# A nanobody against a Xanthomonas cupin

Let us begin with a phenylalanine. It sat in a helix beside a valine, an oily spot within a site rich in charged and polar side chains. It belonged to our target, a cupin type-2 domain-containing protein from Xanthomonas.

The target sequence was: MPDATDTLDASTSVAAIAALDAPPRTQESSYPPLFAAQMGGRQKRALGEVFGLRNFGVNLTTLAPGARSALRHGHSQQDEFVYIVSGAPSLITNAGEQLLQPGMCVGFRAGDGDAHCLINRSQTVVTYLEVGDRSAGDCVTYPDDDLMLVPVADGQRAYRHKDGTPY

The starting nanobody was: EVQLVESGGGLVQPGGSLRLSCAASGFTFSDYVMSWVRQAPGKGLEWIGRILASGITFYNPSLKSLVTISRDNSKNTLYLQMNSLRAEDTATYYCATVLYDDELGQYTDYWGQGTTVTVSS

Predicted starting complex, target first:
Amino acid sequence: MPDATDTLDASTSVAAIAALDAPPRTQESSYPPLFAAQMGGRQKRALGEVFGLRNFGVNLTTLAPGARSALRHGHSQQDEFVYIVSGAPSLITNAGEQLLQPGMCVGFRAGDGDAHCLINRSQTVVTYLEVGDRSAGDCVTYPDDDLMLVPVADGQRAYRHKDGTPY
Amino acid sequence: EVQLVESGGGLVQPGGSLRLSCAASGFTFSDYVMSWVRQAPGKGLEWIGRILASGITFYNPSLKSLVTISRDNSKNTLYLQMNSLRAEDTATYYCATVLYDDELGQYTDYWGQGTTVTVSS
């Protein structure tokens, strides 16, 4: 018979999970429709939400061949960090394009203006870990697109054209 | 609109059991982690536990012997089974979730209005 202590331990809550046991989201991109259409082949698992983290988000993200992580963008208030788990994505920054490999990482300090994204130009699936903080008042710029994300009332953010008009 | 509506509260004697329900609407329930939280009179919020869309659960260690959280994704319903209730379990019980959108960078907490459980002889 198992020890009563062992039985109690075996009945306790799970402290950790395999990241792949966090189911992927099925909701579509919230970008305006023209841009949302460019997000095919991306799948996100919201790992931070599993543990109720409040100060930053953590996703395990996969990109099918040809998919991109996001529109090329930069944050005014929120830091970002990326770690490549598998595959060989291309990192696009203001300085150009760099092919990445598993084990490589990159950080983007808020306010530096170094707009970035990943694109999977390979024929295999790319998997990466992404971390972003939740600092308030963040604006997002998209140098290549008529788009920006700006604070509006009640702590919300909304997409705008670069002239400030709504979509 | 996002709505969370708790039900099943009421008066119960010490040692009794209750099952609370939370009906969810206005979002893709099966994509999101759901939580139970309670607030005893005159006290702060106390997290009870959370359940992943897959059914994996995490509990407040001090409450794990008292409660069982479950969900039915086909009915968009979250459950809290409570057993061996004590006077100190008297509280308003809330279901909650956090919806977030990585493109918007927007994380919004949603809470139900709560259901009151009173444990009294």

Every structure here was modelled, and every verdict on binding was predicted from those models rather than measured. Residue numbers ran sequentially along each chain, without an antibody numbering scheme.

At the start, the binder's CDR2 covered that phenylalanine, target F51. CDR1 lay along target R25 to Q27, while CDR3 reached target R42, K44 and R54. This design served as the current lead.

## E103W and G105R

With E103W and G105R, both in CDR3, the modelled complex seemed more tightly bound. Binder E103 had formed a salt bridge with target R42; the tryptophan instead lay against target Y31, K44 and A70. Binder G105 had offered a backbone hydrogen bond to target R157, whereas the arginine hydrogen-bonded to target H75 and Q78 and paired with the acidic E80 and E130.

A broad ring and a well-placed positive charge could each have helped, but they arrived together and the pose shifted, so neither could claim the credit. Both were carried forward.

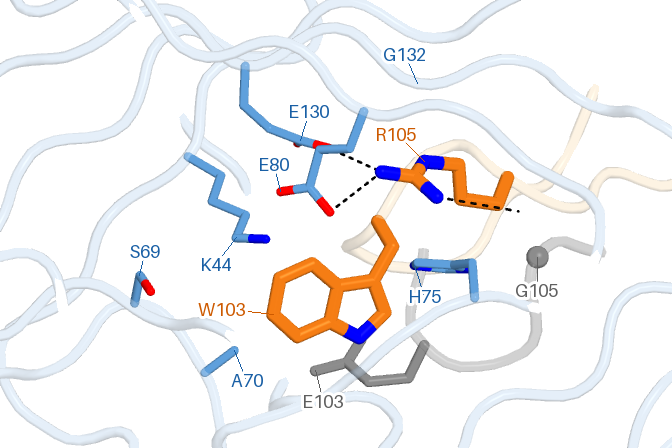
E103W and G105R near target K44, A70, H75, E80 and E130, with the old binder laid onto the new pose, old side chains gray, new ones orange and target residues blue. In every panel, a dashed line is a polar contact in that particular model; the text goes by what most predictions agree on, which may be fewer bonds.

## R50S

Upon the CDR2 replacement R50S, the complex was predicted to form far less readily than with the current lead. Binder R50 had rested against target F51, and with serine no reliable pose emerged. Arginine's long, flat-tipped side chain probably covered the ring in a way serine could not. R50 stayed.

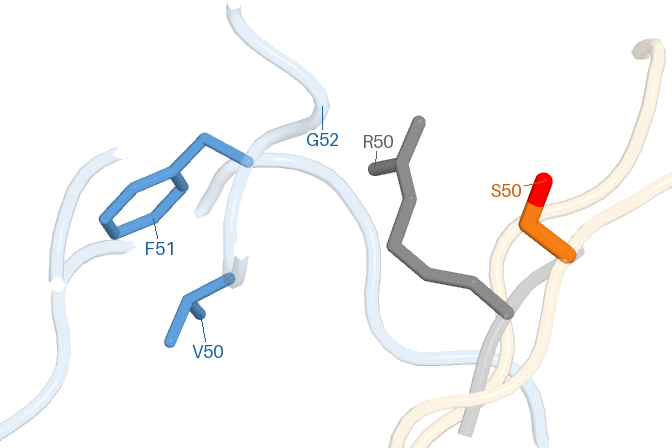
R50S beside target V50, F51 and G52.

## D102T and L104P

Introducing D102T and L104P into CDR3 sharply lowered predicted binding. In the current lead, binder D102 hydrogen-bonded to target S29 and S30 and formed a salt bridge with R42. Binder L104 nestled against target A46 and G57 to N59, its backbone bonding to target R134.

The variant could not be placed with confidence and was dropped. Threonine removed a charge, while proline restricted the backbone and removed its amide hydrogen; either could have been responsible.

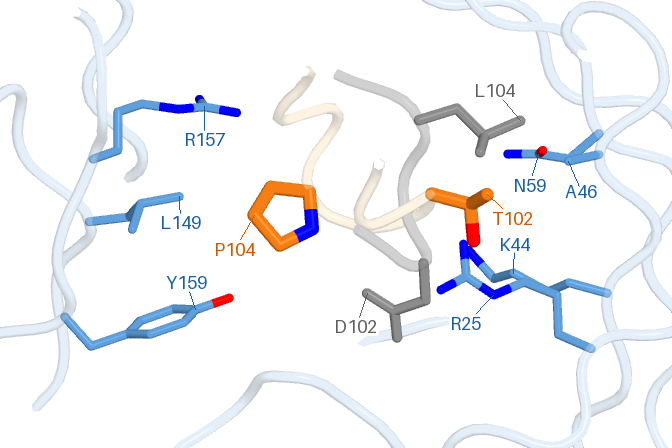
D102T and L104P among target R25, K44, A46 and N59.

## Q106T

Q106T rendered the binder less potent in the prediction. The CDR3 glutamine had hydrogen-bonded to target Q156 and the backbone of R157, but threonine only grazed target R134, G155 and R157. It was apparently too short to make those bonds, and Q106 was retained.

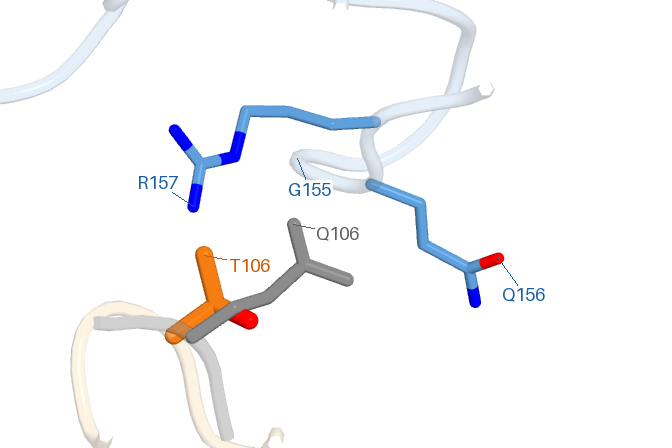
Q106T next to target G155, Q156 and R157.

## F58T

Relative to the current lead, F58T made a far poorer predicted binder. This CDR2 phenylalanine had spanned a hydrophobic patch of target V14, A15, V50 and F51. The variant had no dependable pose, plausibly because a small, polar side chain left that patch uncovered. F58 remained.

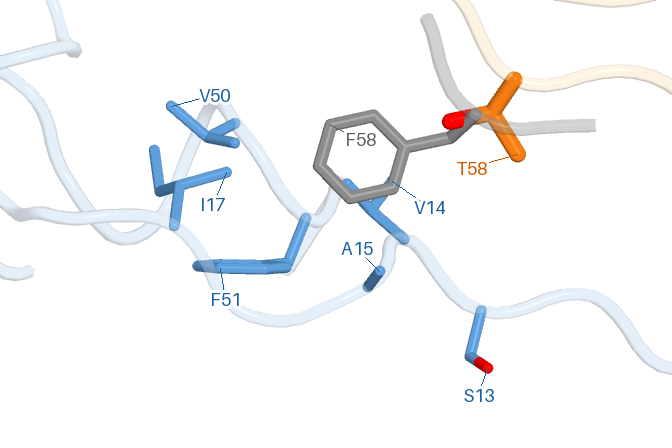
F58T facing target V14, A15, V50 and F51.

## R50Q and D109G

With R50Q in CDR2 and D109G in CDR3, the computed complex seemed much more loosely bound. The pair removed both the arginine lying on target F51 and the aspartate paired with target R54. No convincing arrangement was found, and the two losses could not be separated. Neither replacement was kept.

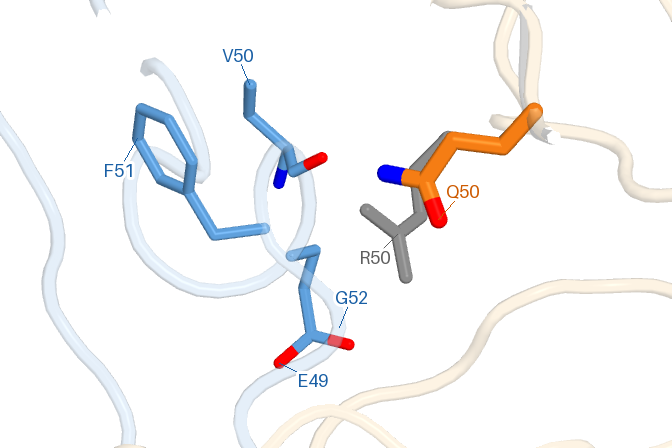
R50Q near target V50 and F51, with the variant laid onto the earlier design's pose.

## Y107N

Upon Y107N in CDR3, the complex was expected to form about as readily. The tyrosine had leaned on target R54 and R134, which asparagine merely brushed. Meanwhile, binder W103 gained contact with target R42, and binder R105 with target H75. Perhaps these compensated, or perhaps the ring had contributed little. The current lead stood.

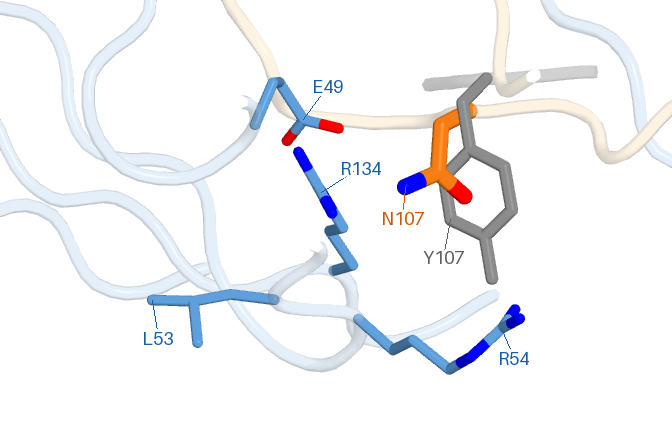
Y107N near target E49, R54 and R134.

## Y59S

Introducing Y59S left predicted binding essentially intact. This CDR2 tyrosine had scarcely reached target S13, and serine made no lasting contact, so there was presumably little to lose. The current lead kept its tyrosine.

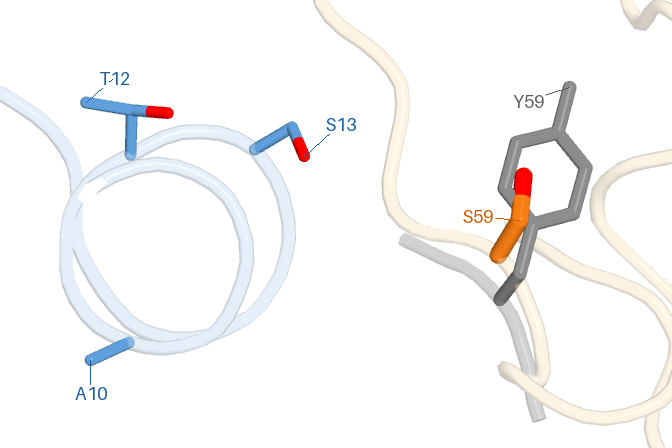
Y59S with target A10, T12 and S13.

## A53G

A53G, in CDR2, rendered the binder more potent in the model. Alanine had sat against target P23, which glycine hardly met, and binder D102 lost a backbone hydrogen bond to target K44. The contacts did not explain the gain, although glycine's backbone freedom might have eased the loop. This variant became the current lead.

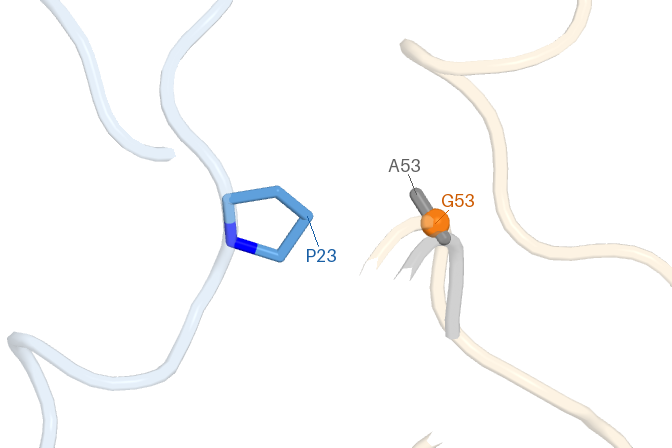
A53G beside target P23.

## D102H and W103L

Compared with that lead, D102H and W103L made a much poorer predicted binder. Binder D102 had engaged target S29, S30 and R42, while binder W103 had contacted target Y31, R42, K44 and A70 and hydrogen-bonded to Y159.

The variant's pose was uncertain, and it was set aside. Losing an acid among basic neighbours could have hurt, as could losing the large ring.

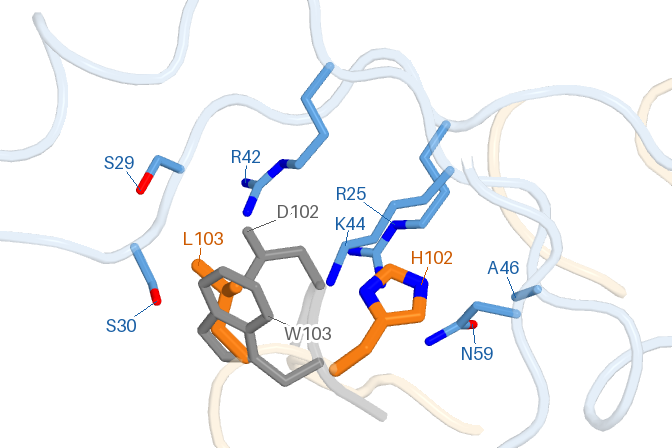
D102H and W103L amid target S29, S30, R42 and K44.

## V33I

With V33I in CDR1, the modelled complex seemed more loosely bound. Isoleucine pressed against target E49 and V50, which valine had only skimmed. Among other shifts, however, binder D102 lost its hydrogen bond to target S29 and its packing against S30. The extra bulk may have disturbed the fit elsewhere, and valine stayed.

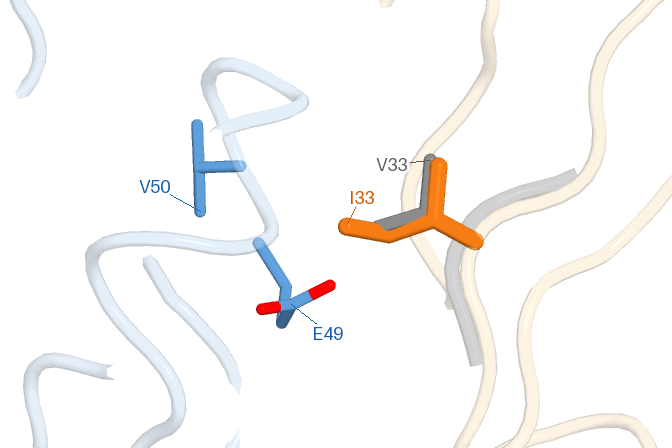
V33I opposite target E49 and V50.

## R105Y

Upon R105Y, the complex was predicted to form far less readily. Tyrosine still touched target H75 and also reached L149 and R157, but the salt bridge to target E80 and the hydrogen bond to H75 vanished. Binder D102 also lost some contact with target S30. Aromatic packing appeared a poor substitute for arginine's polar network, and the variant was discarded.

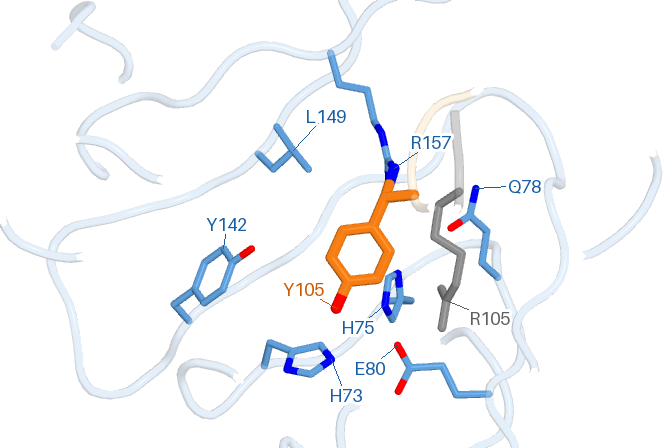
R105Y among target H75, Q78, E80, L149 and R157.

## R105D

Introducing R105D lowered computed binding. Aspartate kept contact with target Q78 and found a salt bridge with target R157, but it lost the pairing with target E80 and sat near the like-charged D138. The new bridge seemingly did not repay those costs, so arginine remained.

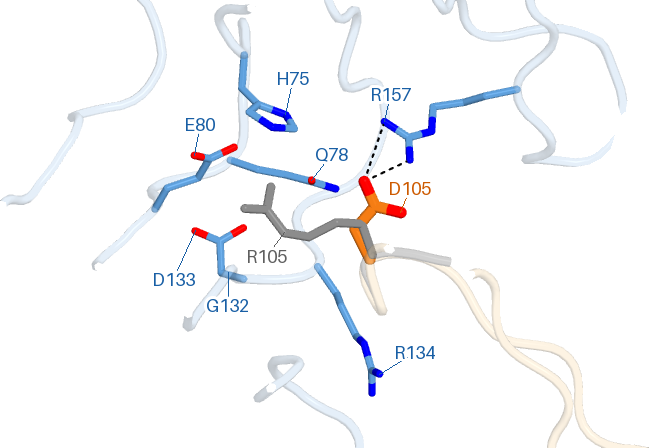
R105D near target H75, Q78, E80 and R157.

## Y107I

Y107I rendered the binder far more potent, by prediction. Isoleucine preserved the packing against target R54 and R134 while giving up tyrosine's hydrogen bond to R54. Binder W103 also gained a hydrogen bond to the backbone of target S69.

Recall that asparagine had roughly matched tyrosine while making little contact. A compact hydrophobic group may have fitted these arginines' aliphatic stems better than either, though the contacts alone did not account for so large a gain. Y107I joined the current lead.

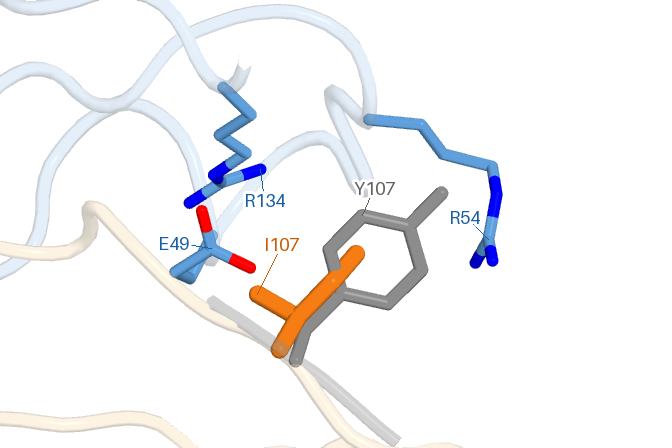
Y107I with target E49, R54 and R134.

## R105T

Relative to the current lead, R105T made a poorer predicted binder. Arginine had paired with target E80 and hydrogen-bonded to target H75, Q78 and the backbones of D79 and D133. Threonine bonded only to target R157, and binder W103 lost its bond to target S69. Threonine probably lacked both the reach and the charge, and it was not kept.

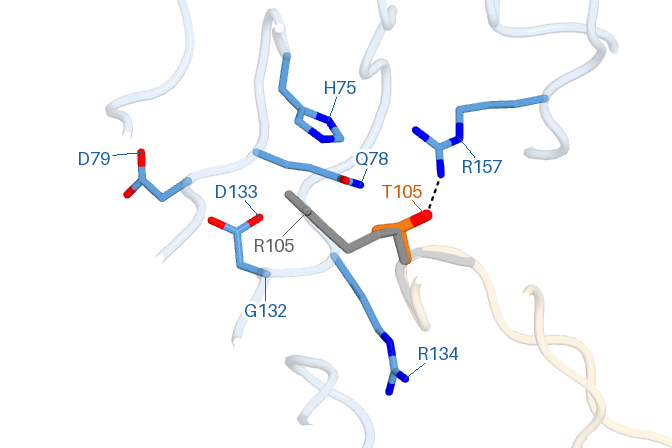
R105T among target H75, Q78, D79, D133 and R157.

## What the target asked of a binder

The best design overall carried A53G, E103W, G105R and Y107I. It had a confidently modelled interface and was predicted to bind far better than the start.

Its sequence was: EVQLVESGGGLVQPGGSLRLSCAASGFTFSDYVMSWVRQAPGKGLEWIGRILGSGITFYNPSLKSLVTISRDNSKNTLYLQMNSLRAEDTATYYCATVLYDDWLRQITDYWGQGTTVTVSS

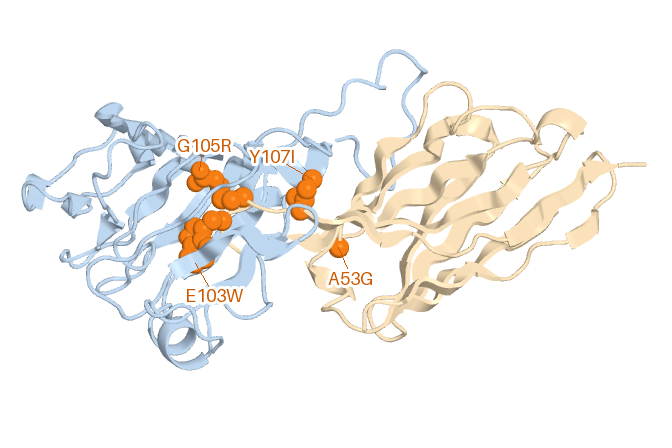
The whole final complex, with the target pale blue, the binder pale orange and side chains that differed from the start as orange spheres.

The predictions favored a CDR3 that alternated charge with packing. Binder position 105 preferred arginine, reaching target H75, Q78 and E80, over tyrosine, aspartate or threonine. Position 107 did best with isoleucine against target R54 and R134, and position 106 with glutamine's long polar arm. The best design also held acids at 102 and 109, facing target R42 and R54, and large hydrophobic groups at 103 and 104, although these positions were only changed in pairs.

In CDR2, the models favored binder R50 over target F51, an aromatic ring at 58 against target A15 and V50, and glycine at 53, while position 59 seemed tolerant. They argued against shrinking binder 50, 58 or 106, enlarging 33, or giving up the long, positively charged side chain at 105.